# A helical minibinder on HicB

The starting design is a 93-residue minibinder that lays its third and fourth helices against the pilus assembly protein HicB from Parabacteroides.

Target sequence: MEIIAIIEKNENNYYQISSDDELQGCCFGGYGYSVAEAKEDFYKSIQEAKEIITERGDEIPKEAEDIKVSFRYDIPALFNYFDWINVSQFAKRAGVNESKMRQYKAGLAYASETTTKKILKTLQDLSKELQTATL

Starting binder: QKKDLAALLQERLSRVISDESLSIDEVAEAISEVVRDVFKKQSGKLSPAERRELKKAFRQQADKLPEKFPDEEDHEKVKKLQRKLNSFFALFR

Structure prediction before any mutation:
């Protein structure tokens, strides 16, 4: 089965990974002070879910023998903090489809790691341009 | 009308997590007791909407733990407790 896991960055550089997917009523979650740490912690939660199912005397579903995790990023916090950025113009600069970017801002879709890297690079490039801007 | 398990859980967990006199181990034990007490009040199967609200309540309370126990010594226990809160949700099917 595939698990879609959403990465979000909280205060103090704390990462939280959550999912709407469940395994026989068990939720998943991972935490850490880096994306790598939080991902590792998320995989621990999958193993813990299997242990709970087994301890209840339930069968682990066959599809759970081959779990694939697809990590995505929650983008709305970025555009809520930088609420002065025009989303369509930012999307053009990032090389991201404008309709998709609006969906990411609205929380209607989650960005892939590749798309998230494009967004971060765009922010980094903007930062350099702002540092050199003159009036 | 049905009992609002999410609101009850939120209220009870908030009291435990906001109690400055409790160590992380005492918080973990108190959380376990609260969850089981709230589970005993469940009557019938939860609707999808009720399950979403209950999951949200667990997540909101879990999010408070790193702020309550910010010391590096507690990092692994905090993460384990946050994961355990997700596992406790499994009781509410």
């Amino acid at each position: 089965m595939e698990i879609i896991a959403i990465i979000e960055k909280n205060e103090n550089n704390y990462y939280q990974i959550s999912s709407d997917d469940e395994l026989q009523g068990c939720c998943f979650g991972g935490y850490g002070y880096s994306v790598a740490e939080a991902k590792e912690d998320f995989y621990k939660s999958i193993q813990e879910a299997k242990e709970i199912i087994t301890e209840r005397g339930d069968e682990i579903p066959k599809e759970a023998e081959d779990i694939k995790v697809s990590f995505r990023y929650d983008i709305p916090a970025l555009f809520n903090y930088f609420d002065w950025i025009n989303v369509s113009q930012f999307a053009k600069r990032a090389g991201v489809n404008e309709s998709k970017m609006r969906q990411y801002k609205a929380g209607l879709a989650y960005a892939s790691e590749t798309t998230t890297k494009k967004i971060l690079k765009t922010l980094q490039d903007l930062s350099k341009e702002l540092q050199t801007a003159t009036l | 009308q049905k009992k609002d398990l999410a609101a009850l859980l939120q209220e009870r967990l908030s009291r435990v997590i906001s109690d400055e006199s409790l160590s992380i181990d005492e918080v973990a034990e108190a959380i376990s007791e609260v969850v089981r007490d709230v589970f005993k009040k469940q009557s019938g199967k939860l609707s999808p909407a009720e399950r979403r609200e209950l999951k949200k309540a667990f997540r909101q309370q879990a999010d408070k733990l790193p702020e309550k126990f910010p010391d590096e010594e507690d990092h692994e226990k905090v993460k384990k407790l946050q994961r355990k809160l997700n596992s406790f949700f499994a009781l509410f099917r």

Helix 3 runs along the target's strands and an adjoining loop, while helix 4 crosses its Tyr31 and an acidic helical face. All structures and effects here come from computer prediction, and real binding may differ.

Each mutant is made from, and compared with, the working design, meaning the best so far. Replaced residues are always the binder's, and the partners they touch are the target's.

## The target's loop

What follows from changing glutamine 82 to leucine and arginine 93 to glutamine? Gln82 hydrogen-bonds to Tyr14 and rests against it and Tyr31. Arg93 forms a salt bridge with Asp58 but lies near the like-charged Arg56.

Prediction: Binding is essentially unchanged, and the starting design stays. Leu82 keeps only Tyr31, while Gln93 trades its charged neighbours for a hydrogen bond to the Gln24 backbone. Gains and losses may cancel.

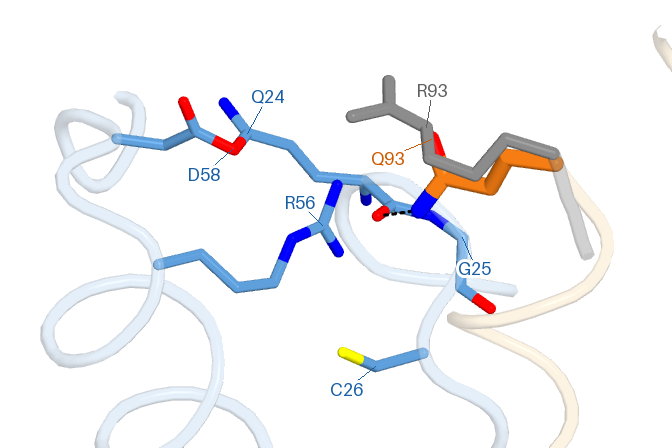
Arginine 93 to glutamine near target Gln24, Arg56 and Asp58, with the old side chain gray, the new one orange and target residues blue. Each close-up shows one of several predicted models, with close polar atoms joined by dashes; only those that persist from model to model count as bonds in the text.

How does the binder respond to arginine 51 to isoleucine with lysine 55 to arginine? Both original residues form salt bridges with Glu22, and Lys55 also touches Cys27.

Prediction: Binding is greatly reduced, with no reliable placement on the target. Isoleucine cannot pair with a carboxylate, a plausible cause, though either replacement could contribute.

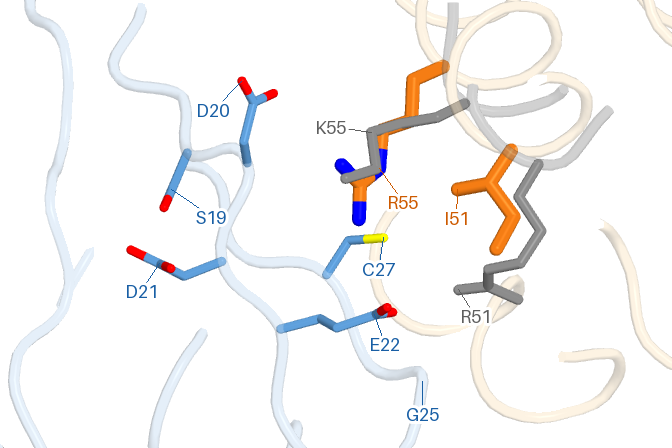
Arginine 51 to isoleucine and lysine 55 to arginine near target Glu22 and Cys27.

## Helix 4 and the acidic face

What does lysine 79 to phenylalanine do? The lysine lies against Tyr31 and Asp41 and pairs with Glu37.

Prediction: The mutant shows greatly reduced binding, and its position is uncertain. A rigid, uncharged ring probably suits this acidic spot poorly, despite the nearby tyrosine.

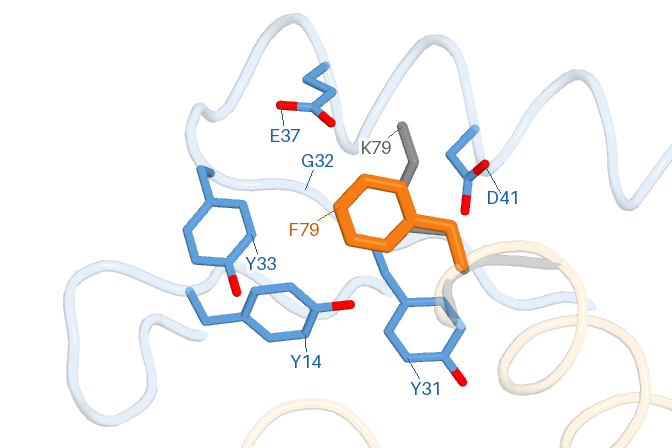
Lysine 79 to phenylalanine, overlaid on the earlier pose near target Tyr31, Glu37 and Asp41.

And arginine 83 to lysine? The arginine bridges Asp41 and Glu48 while lying across Tyr31, Lys44 and Ser45.

Prediction: Binding is sharply reduced, and no convincing complex emerges. Charge alone seems insufficient: lysine lacks the broad guanidinium group that can span two carboxylates.

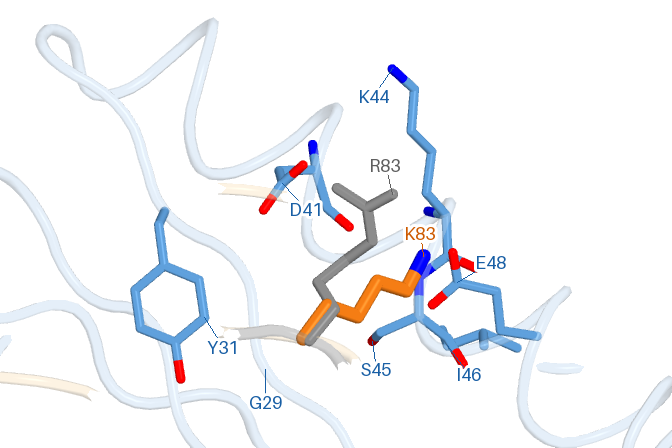
Arginine 83 to lysine, overlaid on the earlier pose near target Asp41 and Glu48.

What comes of combining aspartate 63 to histidine, glutamine 82 to glutamate and alanine 90 to glutamate? The originals contact Gln16, the Tyr14 and Tyr31 pair, and Cys26, respectively.

Prediction: Together they greatly reduce binding and leave the arrangement unresolved. New carboxylates may be unwelcome on an acidic target, but the individual effects cannot be separated.

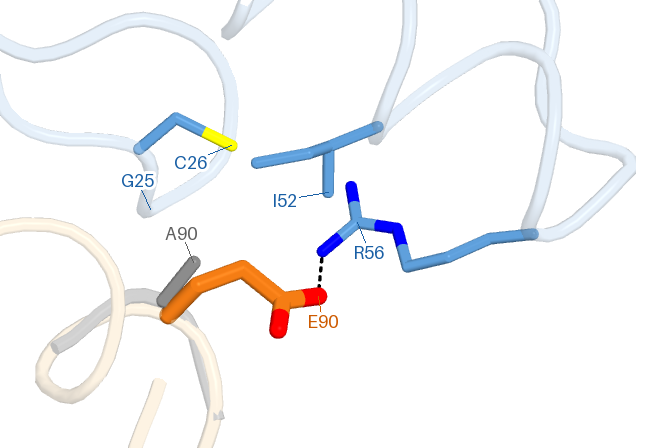
Alanine 90 to glutamate near target Gly25, Cys26 and Arg56.

How does lysine 55 to glycine fare alongside serine 87 to valine? Lys55 contacts Glu22 and Cys27, while Ser87 only grazes Ile52.

Prediction: Binding is much reduced, without a dependable pose. Glycine removes a salt bridge and tends to loosen helices, which could explain this, although valine may share the blame.

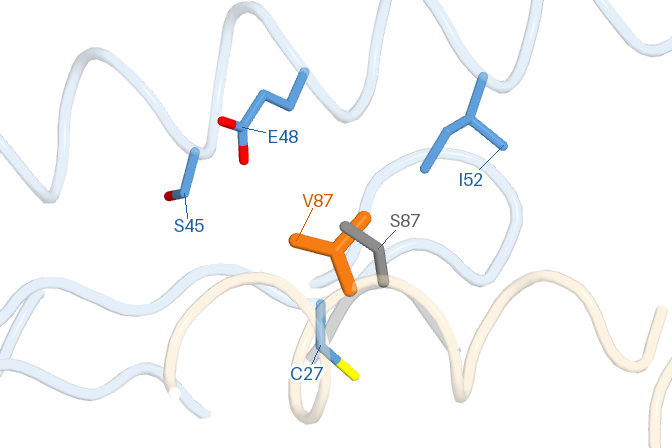
Serine 87 to valine near target Ser45 and Ile52.

## Helix 3 and its neighbours on helix 4

What is the effect of arginine 59 to lysine, glutamate 67 to leucine and histidine 75 to asparagine? Arg59 brushes Ser18, Glu67 sits near the like-charged Glu11, and His75 leans on Tyr33.

Prediction: Binding is strongly reduced, and the mutant has no clear placement. Losing the histidine ring may matter, but these modest contacts do not explain so large a drop.

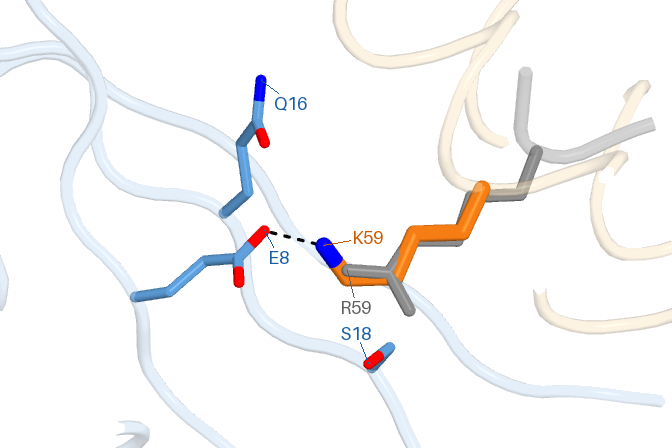
Arginine 59 to lysine near target Gln16 and Ser18.

What about lysine 79 to histidine, where the lysine meets Tyr31, Glu37 and Asp41?

Prediction: Binding is again greatly reduced, with the pose in doubt. Histidine is shorter and mostly neutral, so it probably cannot maintain the Glu37 salt bridge.

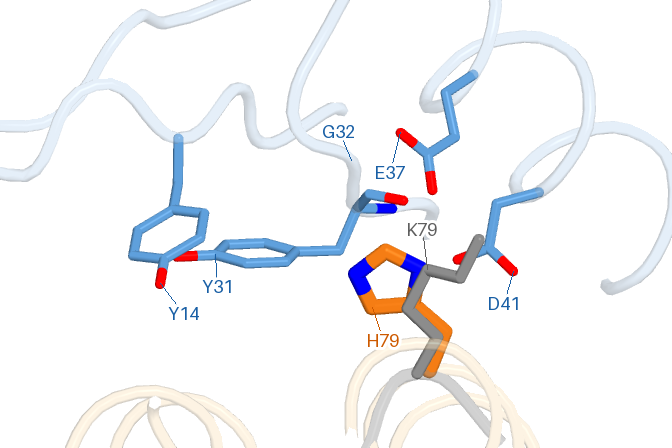
Lysine 79 to histidine near target Tyr31, Glu37 and Asp41.

Where do arginine 51 to lysine, arginine 83 to isoleucine and phenylalanine 89 to leucine lead? Arg51 pairs with Glu22, Arg83 with Asp41 and Glu48, and Phe89 covers Cys27.

Prediction: They reduce binding, and the complex cannot be placed reliably. Losing Arg83 is the likeliest cause, given the earlier lysine mutant.

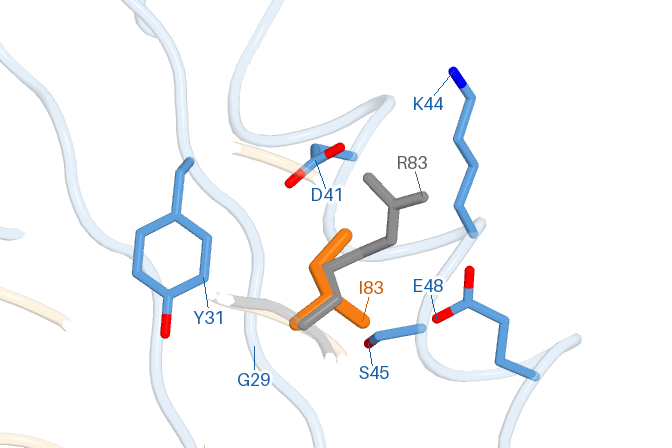
Arginine 83 to isoleucine, overlaid on the earlier pose near target Asp41 and Glu48.

What happens with alanine 62 to threonine and aspartate 63 to asparagine? Ala62 has no consistent partner, and Asp63 hydrogen-bonds to Gln16.

Prediction: Binding is improved, and this mutant becomes the working design. Asn63 keeps the Gln16 bond, while Thr62 finds no steady contact. Binder Glu67 gains a hydrogen bond to target Asn12, and binder His75 one to target Glu37. Shedding a negative charge may help, though neither replacement is tested alone.

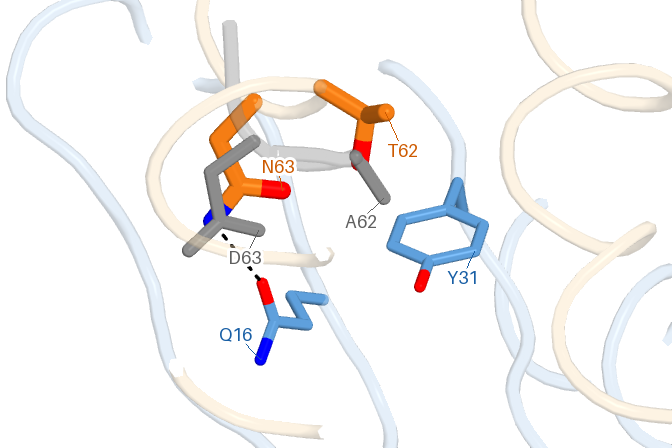
Alanine 62 to threonine and aspartate 63 to asparagine near target Gln16 and Tyr31.

How does arginine 51 to glutamate affect this design? Here the arginine pairs with Glu22 and hydrogen-bonds to the Gly25 backbone.

Prediction: Binding is greatly reduced, and the binder shifts. Glu51 has no stable partner, and binder Lys55 leaves target Glu22 for Asp20. Repulsion from the acidic loop is the likely reason.

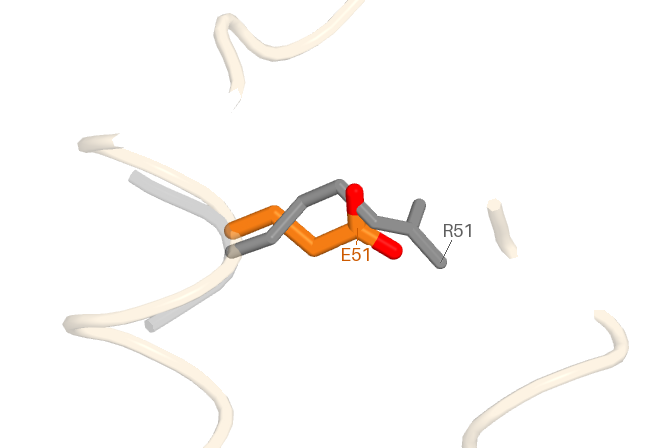
Arginine 51 to glutamate, with the old binder overlaid on the new pose and no target residue close enough to draw.

What results from lysine 79 to arginine, at the contact with Tyr31, Glu37 and Asp41?

Prediction: Binding is reduced. Arg79 keeps those contacts and adds a salt bridge to Asp41, but binder His75 loses target Glu37 and binder Glu67 loses target Asn12. The site seems to want both lysine's charge and its slim shape.

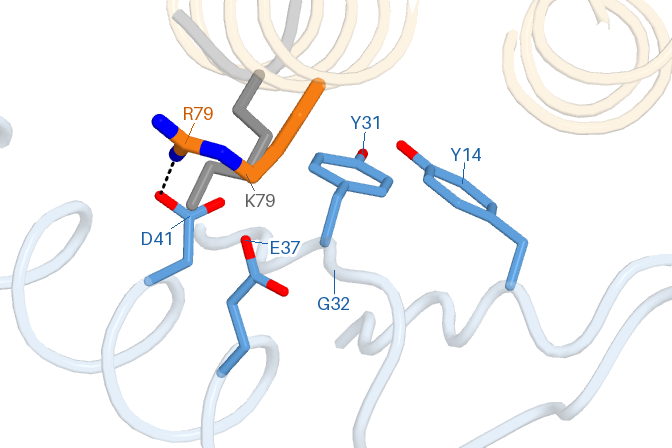
Lysine 79 to arginine near target Glu37 and Asp41.

What do lysine 55 to aspartate, arginine 59 to threonine and glutamate 67 to threonine do together? Lys55 pairs with Glu22, Arg59 skims Gln16, Ser18 and Tyr31, and Glu67 bonds to Asn12.

Prediction: A large reduction in binding follows, with no trustworthy pose. Aspartate probably repels Glu22, and two threonines may also weaken the helix.

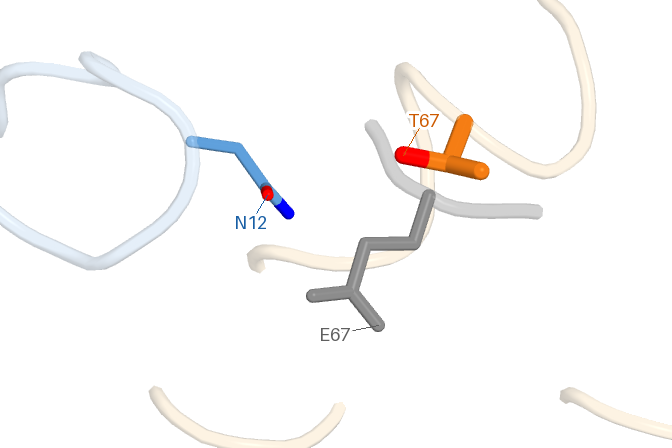
Glutamate 67 to threonine near target Asn12.

## The far end of helix 4

How do leucine 85 to lysine, asparagine 86 to isoleucine and arginine 93 to glutamine play out? Leu85 has no regular partner, Asn86 touches Cys27 and Phe28, and Arg93 sits by Arg56 and Asp58.

Prediction: Binding is reduced. Lys85 finds no lasting contact, Ile86 keeps only Cys27, Gln93 bonds to the Gln24 backbone, and binder His75 loses target Glu37. Gln93 was tolerated in the first mutant, so suspicion falls more on the other two.

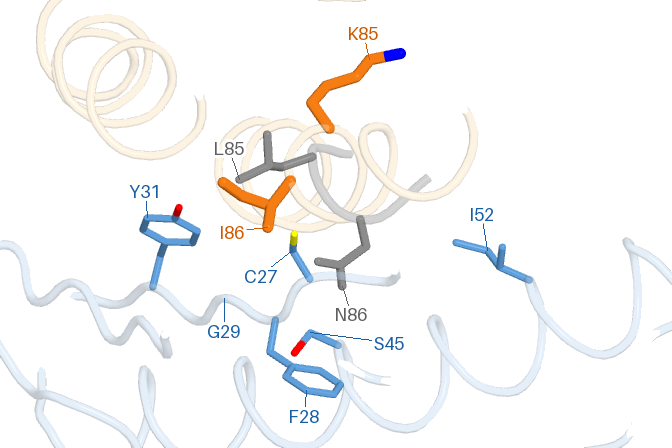
Leucine 85 to lysine and asparagine 86 to isoleucine near target Cys27 and Phe28.

What does serine 87 to histidine bring? The serine makes only glancing contact with Ile52.

Prediction: This single replacement improves binding and is carried forward. His87 hydrogen-bonds to Ser45 and the Cys27 backbone and nestles against Ala49 and Ile52. Its ring apparently fills space between the target's loop and helix while satisfying polar groups on both.

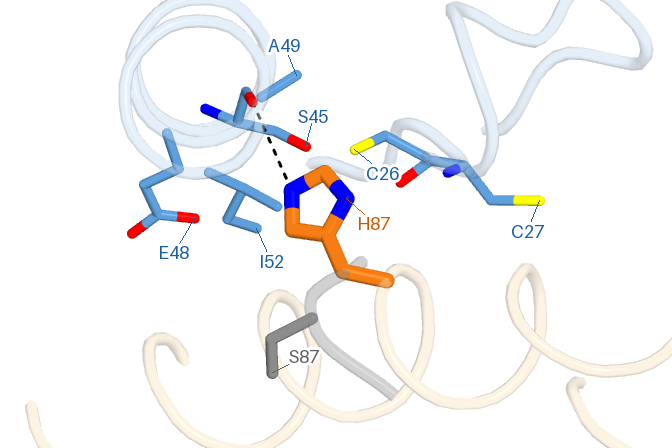
Serine 87 to histidine near target Cys27, Ser45, Ala49 and Ile52.

What follows from threonine 62 to alanine, phenylalanine 89 to asparagine and alanine 90 to histidine? Thr62 and Phe89 now lack steady partners, while Ala90 touches Gly25, Cys26 and Cys27.

Prediction: Binding is improved, giving a new working design. Asn89 hydrogen-bonds to the Gly25 backbone, His90 reaches Ile52 and bonds to Arg56, and Ala62 just grazes Tyr31. The polar pair probably suits the loop's exposed edge, but credit belongs to the set.

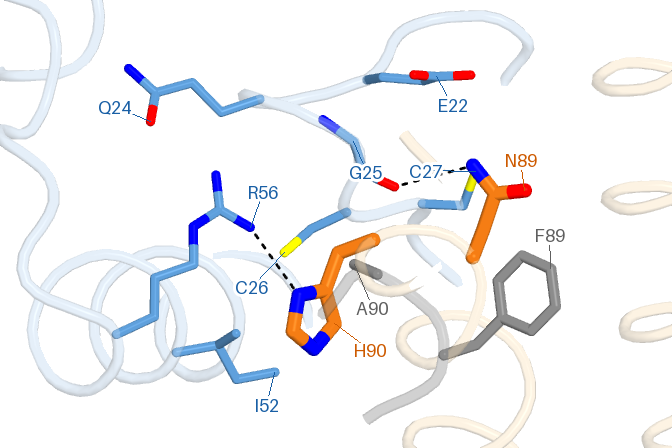
Phenylalanine 89 to asparagine and alanine 90 to histidine near target Gly25, Ile52 and Arg56, with the old binder overlaid on the new pose.

## The middle of helix 4

How does arginine 83 to lysine fare in this setting? The arginine still bridges Asp41 and Glu48.

Prediction: Once more binding is greatly reduced and the placement unreliable. The added contacts nearby apparently cannot make up for the guanidinium group.

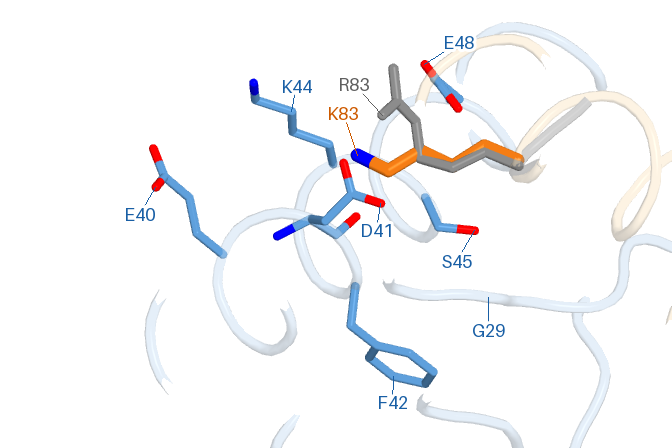
Arginine 83 to lysine, overlaid on the earlier pose near target Asp41, Lys44 and Glu48.

What about glutamate 76 to alanine with arginine 83 to asparagine? Glu76 lies near the like-charged Glu37, and Arg83 holds Asp41 and Glu48.

Prediction: Binding is heavily reduced, with no well-defined complex. Any relief from removing Glu76 is probably outweighed by losing the arginine's salt bridges.

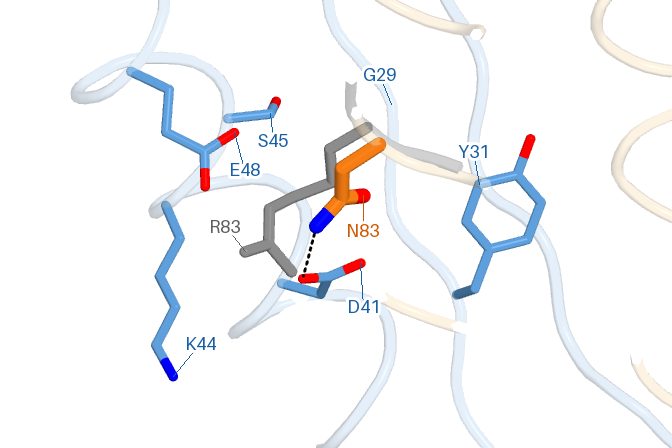
Arginine 83 to asparagine near target Asp41 and Glu48.

What is the result of glutamine 82 to tryptophan and asparagine 89 to valine? Gln82 hydrogen-bonds to Tyr14 and touches Tyr31, while Asn89 bonds to the Gly25 backbone and touches Cys27.

Prediction: Binding is greatly reduced. Trp82 spreads over Gln16, Gly29, Gly30 and Tyr31, and Val89 keeps Cys27, but both hydrogen bonds vanish. The extra nonpolar surface seemingly fails to repay them.

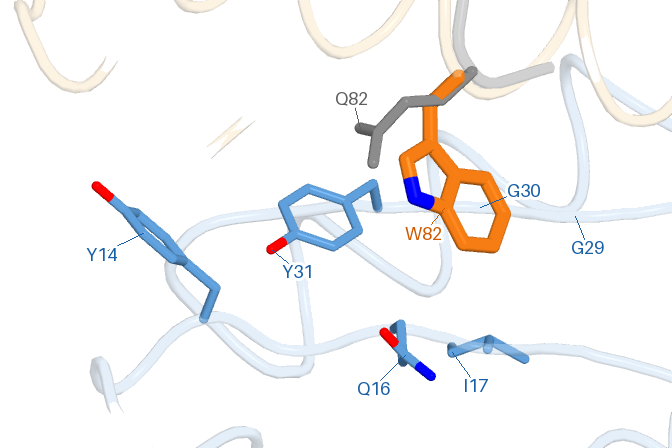
Glutamine 82 to tryptophan near target Tyr14, Gln16 and Tyr31.

## What the target wants

The best design carries Asn63, His87, Asn89 and His90. Its predicted binding is greatly improved over the start, and its interface is modelled with confidence.

Final binder: QKKDLAALLQERLSRVISDESLSIDEVAEAISEVVRDVFKKQSGKLSPAERRELKKAFRQQANKLPEKFPDEEDHEKVKKLQRKLNHFNHLFR

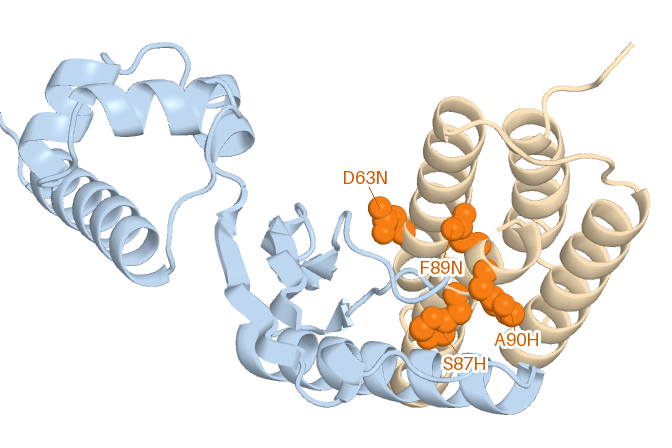
The final complex, with the target pale blue, the binder pale orange and side chains that differ from the start as orange spheres.

The predictions favor positive side chains of particular shapes facing the target's acids: Arg83 between Asp41 and Glu48, Lys79 at Glu37, and Arg51 with Lys55 at Glu22. Every mutant altering one of these has reduced predicted binding, although position 55 is never changed alone.

Around them, the predictions favor side chains that both fit closely and hydrogen-bond. The clearest case is His87, between the target's loop and helix. Support for binder Asn63, Asn89 and His90, and for keeping His75, Gln82 and Asn86, comes only from combined replacements.

They argue against acids facing target Glu22, rings at binder position 79, and exchanging lysine and arginine at 79 or 83, even though the charge is preserved.